Q: The target is elongation factor 1-beta from Sulfurisphaera tokodaii: MTDVLVVVKVFPESDEVNLDNLYEEIGKKLPAGYKLVRKETEPIAYGLKALIAYVQMPENVEGGTDTLEEIINSIQGVSHAEVVGITRLGF

The starting minibinder is: GLTREEQRERLLEKIERSQEMLALYRANVPRMARFAKELARRHGKDYSEAEQREHGRKLQEIVGLKEANVAKYERRIARLKRELAEVEQ

Here is the predicted structure of the unmutated complex.
């Protein structure tokens, strides 16, 4: 059983959305076996920043990362979320 | 595997969820477009003309990503409906 590290770029609905709170909300909604690992921010335009969320999840989940994207896209304050990287955590 | 009935039920669940996500993604396209205009209106004069063009370009790229996601889910739903029809034959 191998985990992957999934990098999700999360665009807030407005510059008034608190990205730290958004990160915590993501953690609350993750399914069992998923973990938030760390966060970063990335400037976009006009002071708007994206949240970069690093999520560890099992590699063999049905649907791959689709469920993760759908969960995050459904959170209040999220305009768009997209997986931008996947790294296998092979040991 | 799954029995035909189990396959049908899973496809129906996937279609329903995909339709819910499509509705959300469709609503998000004009919402982001309006927000992009509002950001430019609120902040534009604080940036040079070159910066305004670059910020505008970046925001339009995001709108494009959302439009692509709508198209992705439209194709997904069409595929799932074809698969469902095959199971129900």
């Amino acid at each position: 059983m191998t985990d992957v590290l999934v990098v999700v770029k999360v665009f807030p609905e407005s510059d008034e959305v608190n990205l730290d709170n958004l990160y915590e909300e993501i953690g609350k909604k993750l399914p069992a076996g998923y973990k938030l690992v760390r966060k970063e921010t990335e400037p976009i335009a006009y002071g708007l920043k994206a949240l970069i969320a690093y999520v560890q999840m099992p590699e063999n989940v049905e649907g791959g990362t689709d469920t993760l994207e759908e969960i995050i896209n459904s959170i209040q304050g999220v305009s768009h979320a997209e997986v931008v990287g996947i790294t296998r955590l092979g040991f | 595997g799954l029995t035909r009935e189990e396959q049908r039920e899973r496809l129906l669940e996937k279609i329903e969820r995909s339709q819910e996500m499509l509705a959300l993604y469709r609503a998000n396209v004009p919402r982001m477009a309006r927000f992009a205009k509002e950001l430019a209106r609120r902040h534009g004069k604080d940036y040079s003309e070159a910066e305004q063009r670059e910020h505008g370009r970046k925001l339009q790229e995001i709108v494009g990503l959302k439009e692509a996601n709508v198209a992705k889910y439209e194709r997904r739903i069409a595929r799932l409906k074809r698969e469902l029809a095959e199971v129900e034959q």

How does it sit?

A: Its two helices lie against the target. Binder Leu39, His43, His55 and Leu59 gather around the target's loop residue Tyr46. Binder Ile62 and Lys66 meet the target's strands, while binder Met21, Tyr25 and Tyr73 face target helix residues Glu70 and Asn73. All structures and effects on binding here are computed, not measured.

Q: After Tyr25Val and Phe35His, does binding go down?

A: Yes, it is predicted to fall. Valine loses tyrosine's packing on target Asn73. Histidine gains a hydrogen bond to the target's Glu13 backbone but leaves target Leu48. This pair alone cannot show which mutation is responsible.

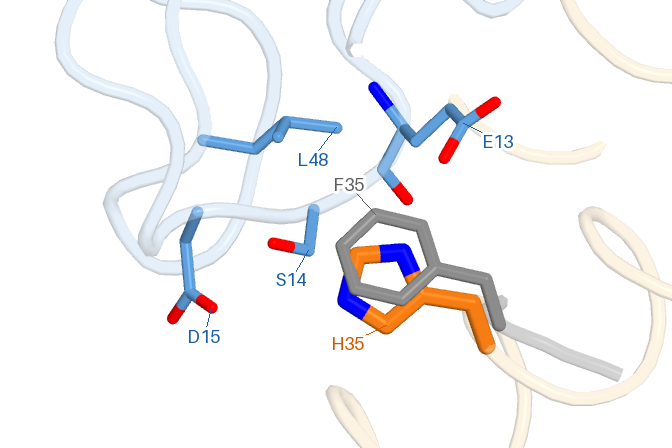
Phe35His is shown with the old side chain gray, the new one orange, and target Glu13, Ser14, Asp15 and Leu48 blue. Only one of the repeated predictions is pictured each time, with dashes for its possible hydrogen bonds; the description keeps to bonds found in a majority of the models.

Q: If the binder carried Leu65Tyr, would binding get stronger?

A: No, it is expected to weaken. Leucine only grazes target His80 and Glu82, whereas tyrosine rests against that glutamate. The added contact does not explain the decline.

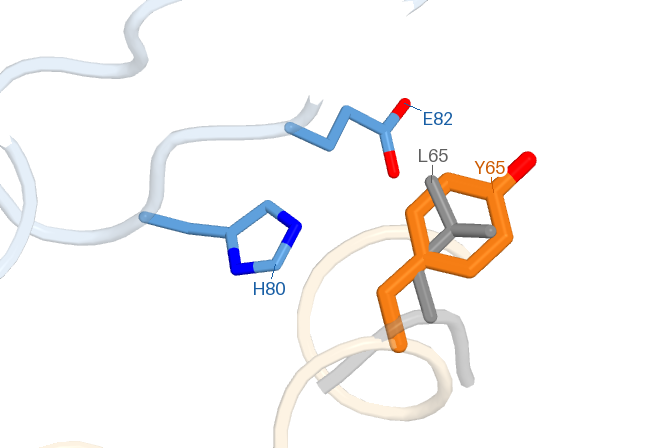
Leu65Tyr is shown beside target His80 and Glu82.

Q: Would His43Asn with Gln52Arg hurt binding?

A: No real effect is predicted. Asparagine adds a hydrogen bond to the backbone of target Tyr46, and arginine adds packing against the same residue. That tyrosine is already well surrounded, so perhaps there is little to gain.

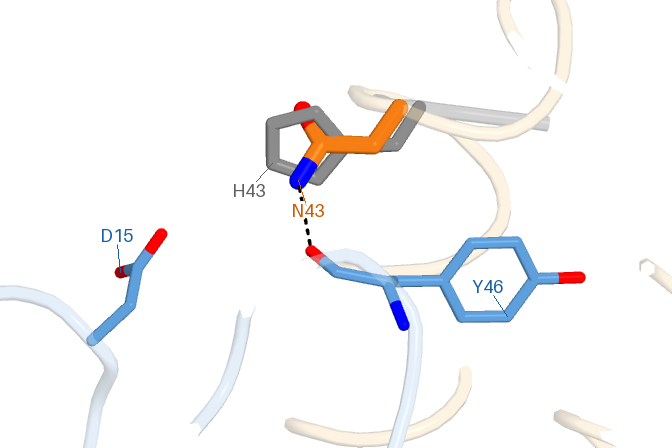
His43Asn is shown with target Asp15 and Tyr46.

Q: Does Tyr25Ala make this a weaker binder?

A: Yes, weaker in the prediction. Alanine loses the contact with target Asn73, and hydrogen bonds from binder Lys66 and Tyr73 disappear too. The large ring probably spans a gap to the target helix that a methyl group cannot.

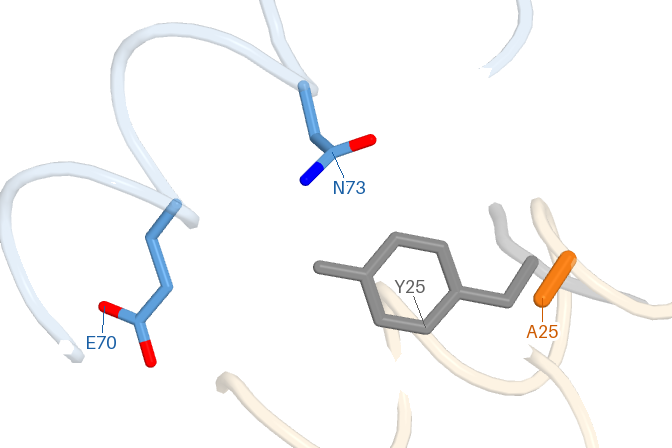
Tyr25Ala is shown opposite target Glu70 and Asn73.

Q: With Leu39Phe and Tyr73Asn, does binding drop?

A: Yes, predicted binding drops sharply. Phenylalanine keeps leucine's contacts with target Tyr46 and Leu48 and also reaches Asp15, while the shorter asparagine loses the hydrogen bond to target Glu70. Crowding at the loop, the missing bond or both could be responsible.

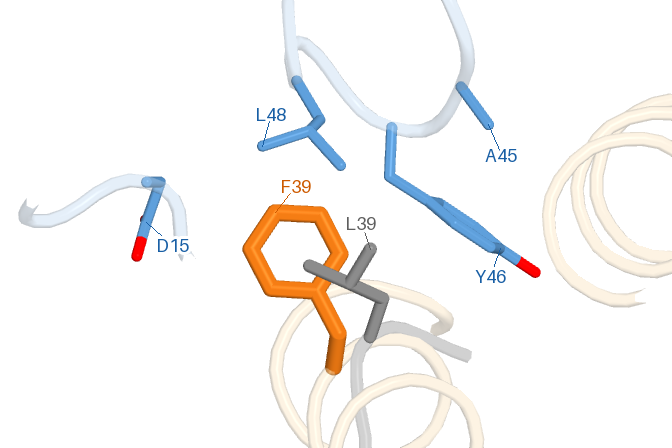
Leu39Phe is shown among target Asp15, Ala45, Tyr46 and Leu48.

Q: Would Phe35His alone strengthen binding?

A: No, modelled binding stays about the same. Histidine preserves the ring's packing on target Glu13, Ser14 and Leu48, and adds hydrogen bonds to the target backbone at Glu13 and Asp15. This tolerance points to Tyr25Val as the likely liability in the earlier pair. The starting design remains the incumbent.

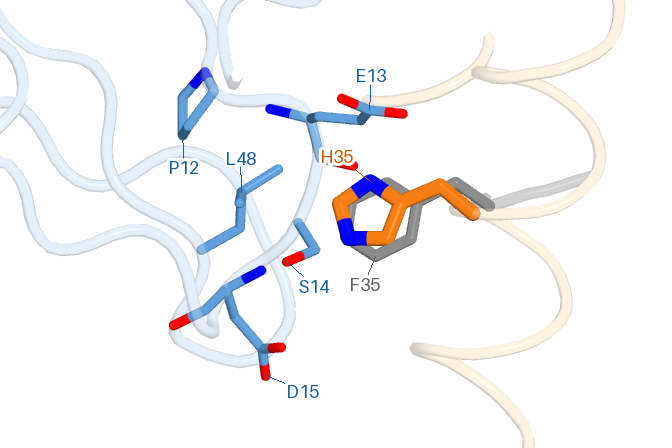
Phe35His is shown against target Pro12, Glu13, Ser14, Asp15 and Leu48.

Q: Would Ile62Val with Lys66Gln hurt how the binder sticks?

A: No, it is predicted to help, and this variant becomes the incumbent. Valine keeps touching target Phe11 but lets go of Ile44. Glutamine retains lysine's hydrogen bond to the target's Ser79 backbone while losing contact with His80. A neutral amide may suit this strand better than a partly buried charge, but neither mutation is tested alone.

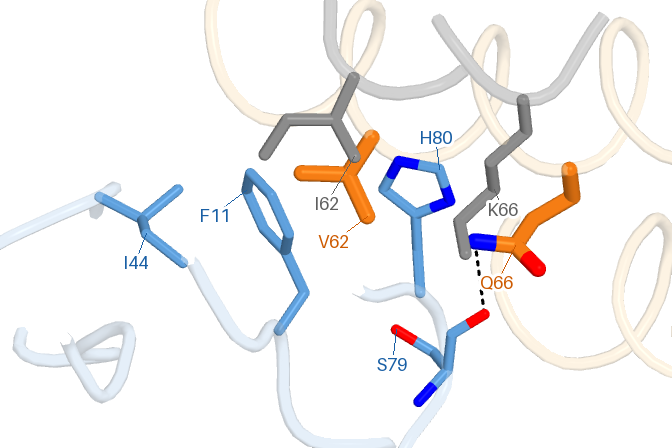
Lys66Gln and Ile62Val are shown with target Phe11, Ile44, Ser79 and His80.

Q: Does adding Leu39Tyr and Gln52Leu weaken that incumbent?

A: Yes, computed binding is far weaker. Tyrosine adds contact with target Asp15 and a hydrogen bond to the target's Tyr46 backbone, and leucine packs against that same Tyr46, which glutamine only brushes. However, binder Arg42 loses its salt bridge to target Asp15. Both variants with an aromatic ring at binder position 39 fare badly, suggesting limited room, though each carries a second mutation.

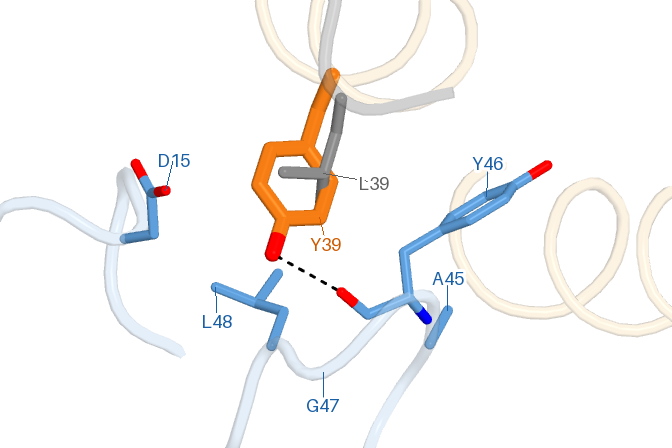
Leu39Tyr is shown near target Asp15, Tyr46 and Leu48.

Q: After Gln66Tyr, does binding go down?

A: No, it is predicted to stay level, so glutamine stays. Tyrosine hydrogen-bonds to the side chain of target Ser79 instead of its backbone and leans on target His80. This looks like an even trade between two neutral polar residues.

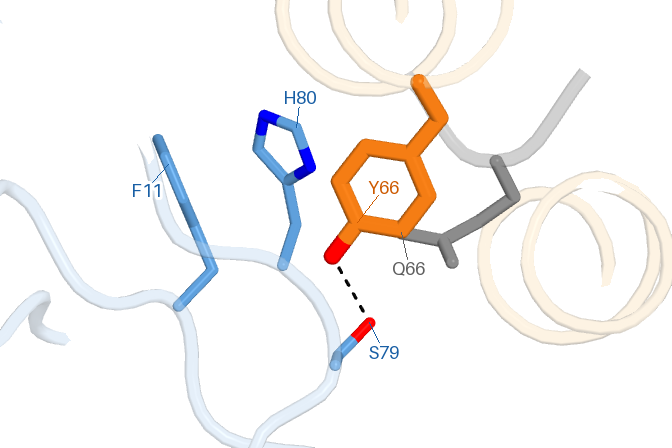
Gln66Tyr is shown beside target Phe11, Ser79 and His80.

Q: If the binder carried Val63Ile, would it bind more strongly?

A: Yes, stronger binding is predicted, and the mutation is carried forward. Neither residue makes a lasting contact with the target, so any effect is probably indirect. The extra methylene may adjust how the helices sit: binder Arg17 and Met21 now engage target Glu70, and binder Tyr25 switches from hydrogen bonding to packing against target Asn73.

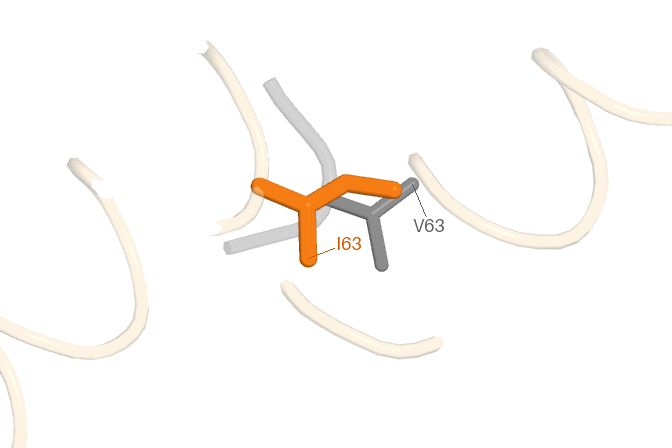
Val63Ile is shown with no target residue close enough to draw.

Q: Would Leu24Thr with Asn69Ala hurt?

A: Yes, it is predicted to hurt. Binder position 24 only skims target Asn73 either way, while alanine gives up most of asparagine's contact with target His80. That loss is a plausible cause, although threonine also favors a helix less than leucine does.

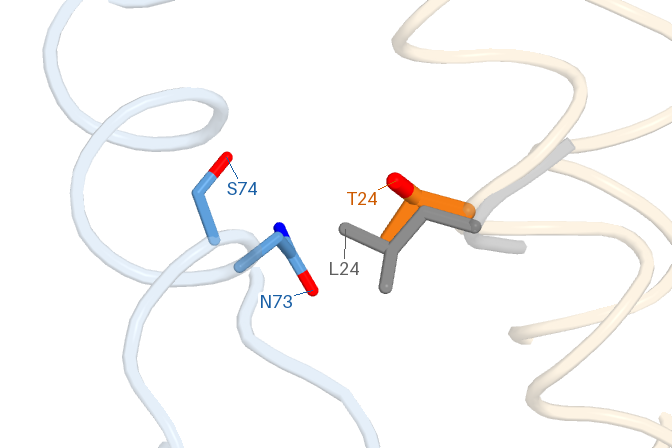
Leu24Thr is shown near target Asn73 and Ser74.

Q: Do Tyr25Ser and Leu65Gln make a weaker binder?

A: Yes, a much weaker one, as modelled. Serine loses target Asn73, echoing the other small replacements for binder Tyr25. In this incumbent, binder Leu65 lies against target Phe11, His80 and Glu82, which glutamine hardly reaches. Losing packing in two places probably accounts for the large drop.

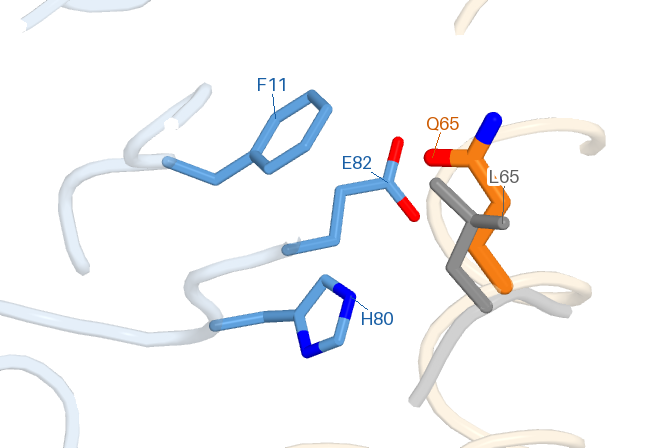
Leu65Gln is shown with target Phe11, His80 and Glu82.

Q: After His43Asn and Asn69Arg, does binding fall?

A: No, predicted binding rises slightly, and both mutations join the incumbent. Binder Asn43 again bonds to the target's Tyr46 backbone. Arginine keeps the contact with target His80, adds salt bridges to target Glu69 and Glu82, and hydrogen-bonds to the target's Ala81 backbone. Pairing a long, positive side chain with this acidic patch seems the likelier benefit, but it is not isolated.

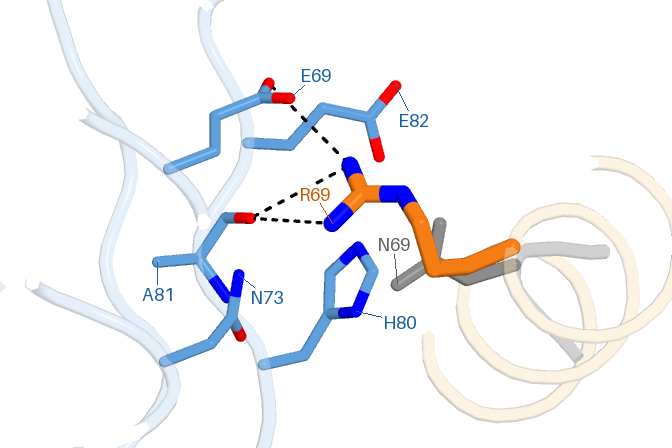
Asn69Arg is shown among target Glu69, Asn73, His80, Ala81 and Glu82.

Q: With Phe35Leu and Arg69Lys, would binding get stronger?

A: No, it is expected to stay about the same, and neither is kept. Leucine holds target Ser14 and Leu48 but loses Glu13 and Asp15. Lysine preserves both salt bridges without arginine's other contacts, suggesting that charge matters most there.

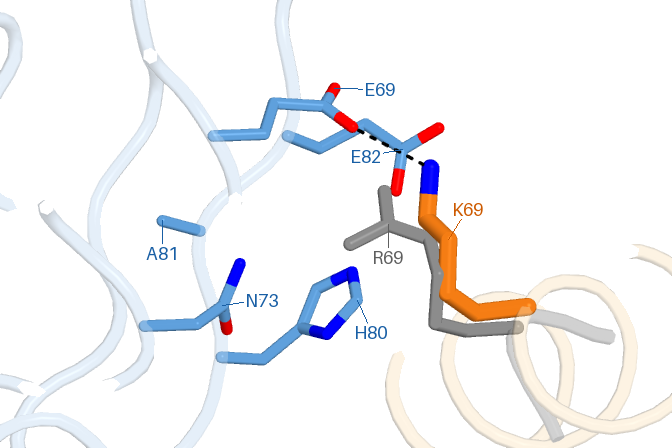
Arg69Lys is shown facing target Glu69, His80, Ala81 and Glu82.

Q: Would Phe35Leu with Tyr73Lys hurt binding?

A: Yes, a slight loss is predicted. Leucine again covers less of the target loop. Lysine replaces tyrosine's hydrogen bond and packing on target Glu70 with a salt bridge, while binder Arg17 and Lys72 lose their own bridges. The new charge may compete with its neighbors, though the two mutations cannot be cleanly separated.

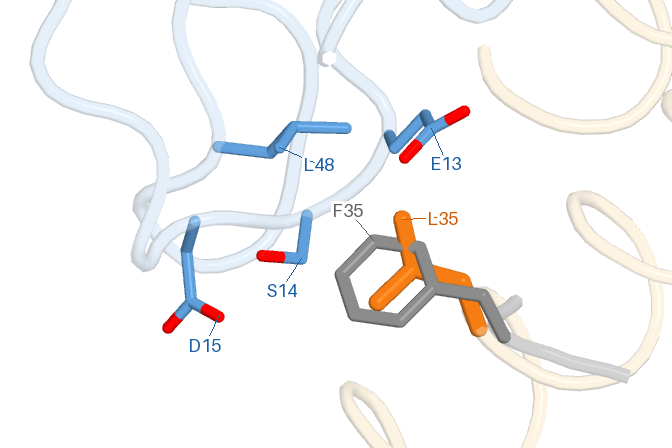
Phe35Leu is shown beside target Glu13, Ser14, Asp15 and Leu48.

Q: Which design comes out best overall?

A: The one carrying His43Asn, Ile62Val, Val63Ile, Lys66Gln and Asn69Arg. It is predicted to bind far better than the start, with a confidently modelled interface.

Its sequence is: GLTREEQRERLLEKIERSQEMLALYRANVPRMARFAKELARRNGKDYSEAEQREHGRKLQEVIGLQEARVAKYERRIARLKRELAEVEQ

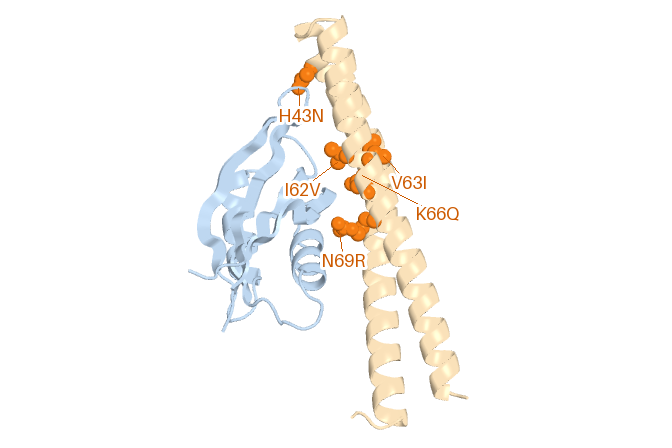
The whole complex shows the target in pale blue and the binder in pale orange, with side chains that differ from the start as orange spheres.

Q: What does this target want from a binder?

A: The predictions favor enclosing target Tyr46 with binder Leu39, Asn43, His55 and Leu59, and placing phenylalanine or histidine at binder position 35 against the neighboring loop. Along the target's strands, they favor aliphatic side chains at binder positions 62 and 65, isoleucine away from the interface at 63, and a neutral hydrogen-bonding residue at 66. A positive charge at binder position 69 appears to suit target Glu69 and Glu82, and binder Tyr25 and Tyr73 suit the target helix.

They disfavor small residues at binder position 25 and tyrosine at 65. Less certainly, because the evidence comes from paired mutations, they also disfavor aromatic rings at 39, glutamine at 65, alanine at 69 and replacing the binder's Tyr73.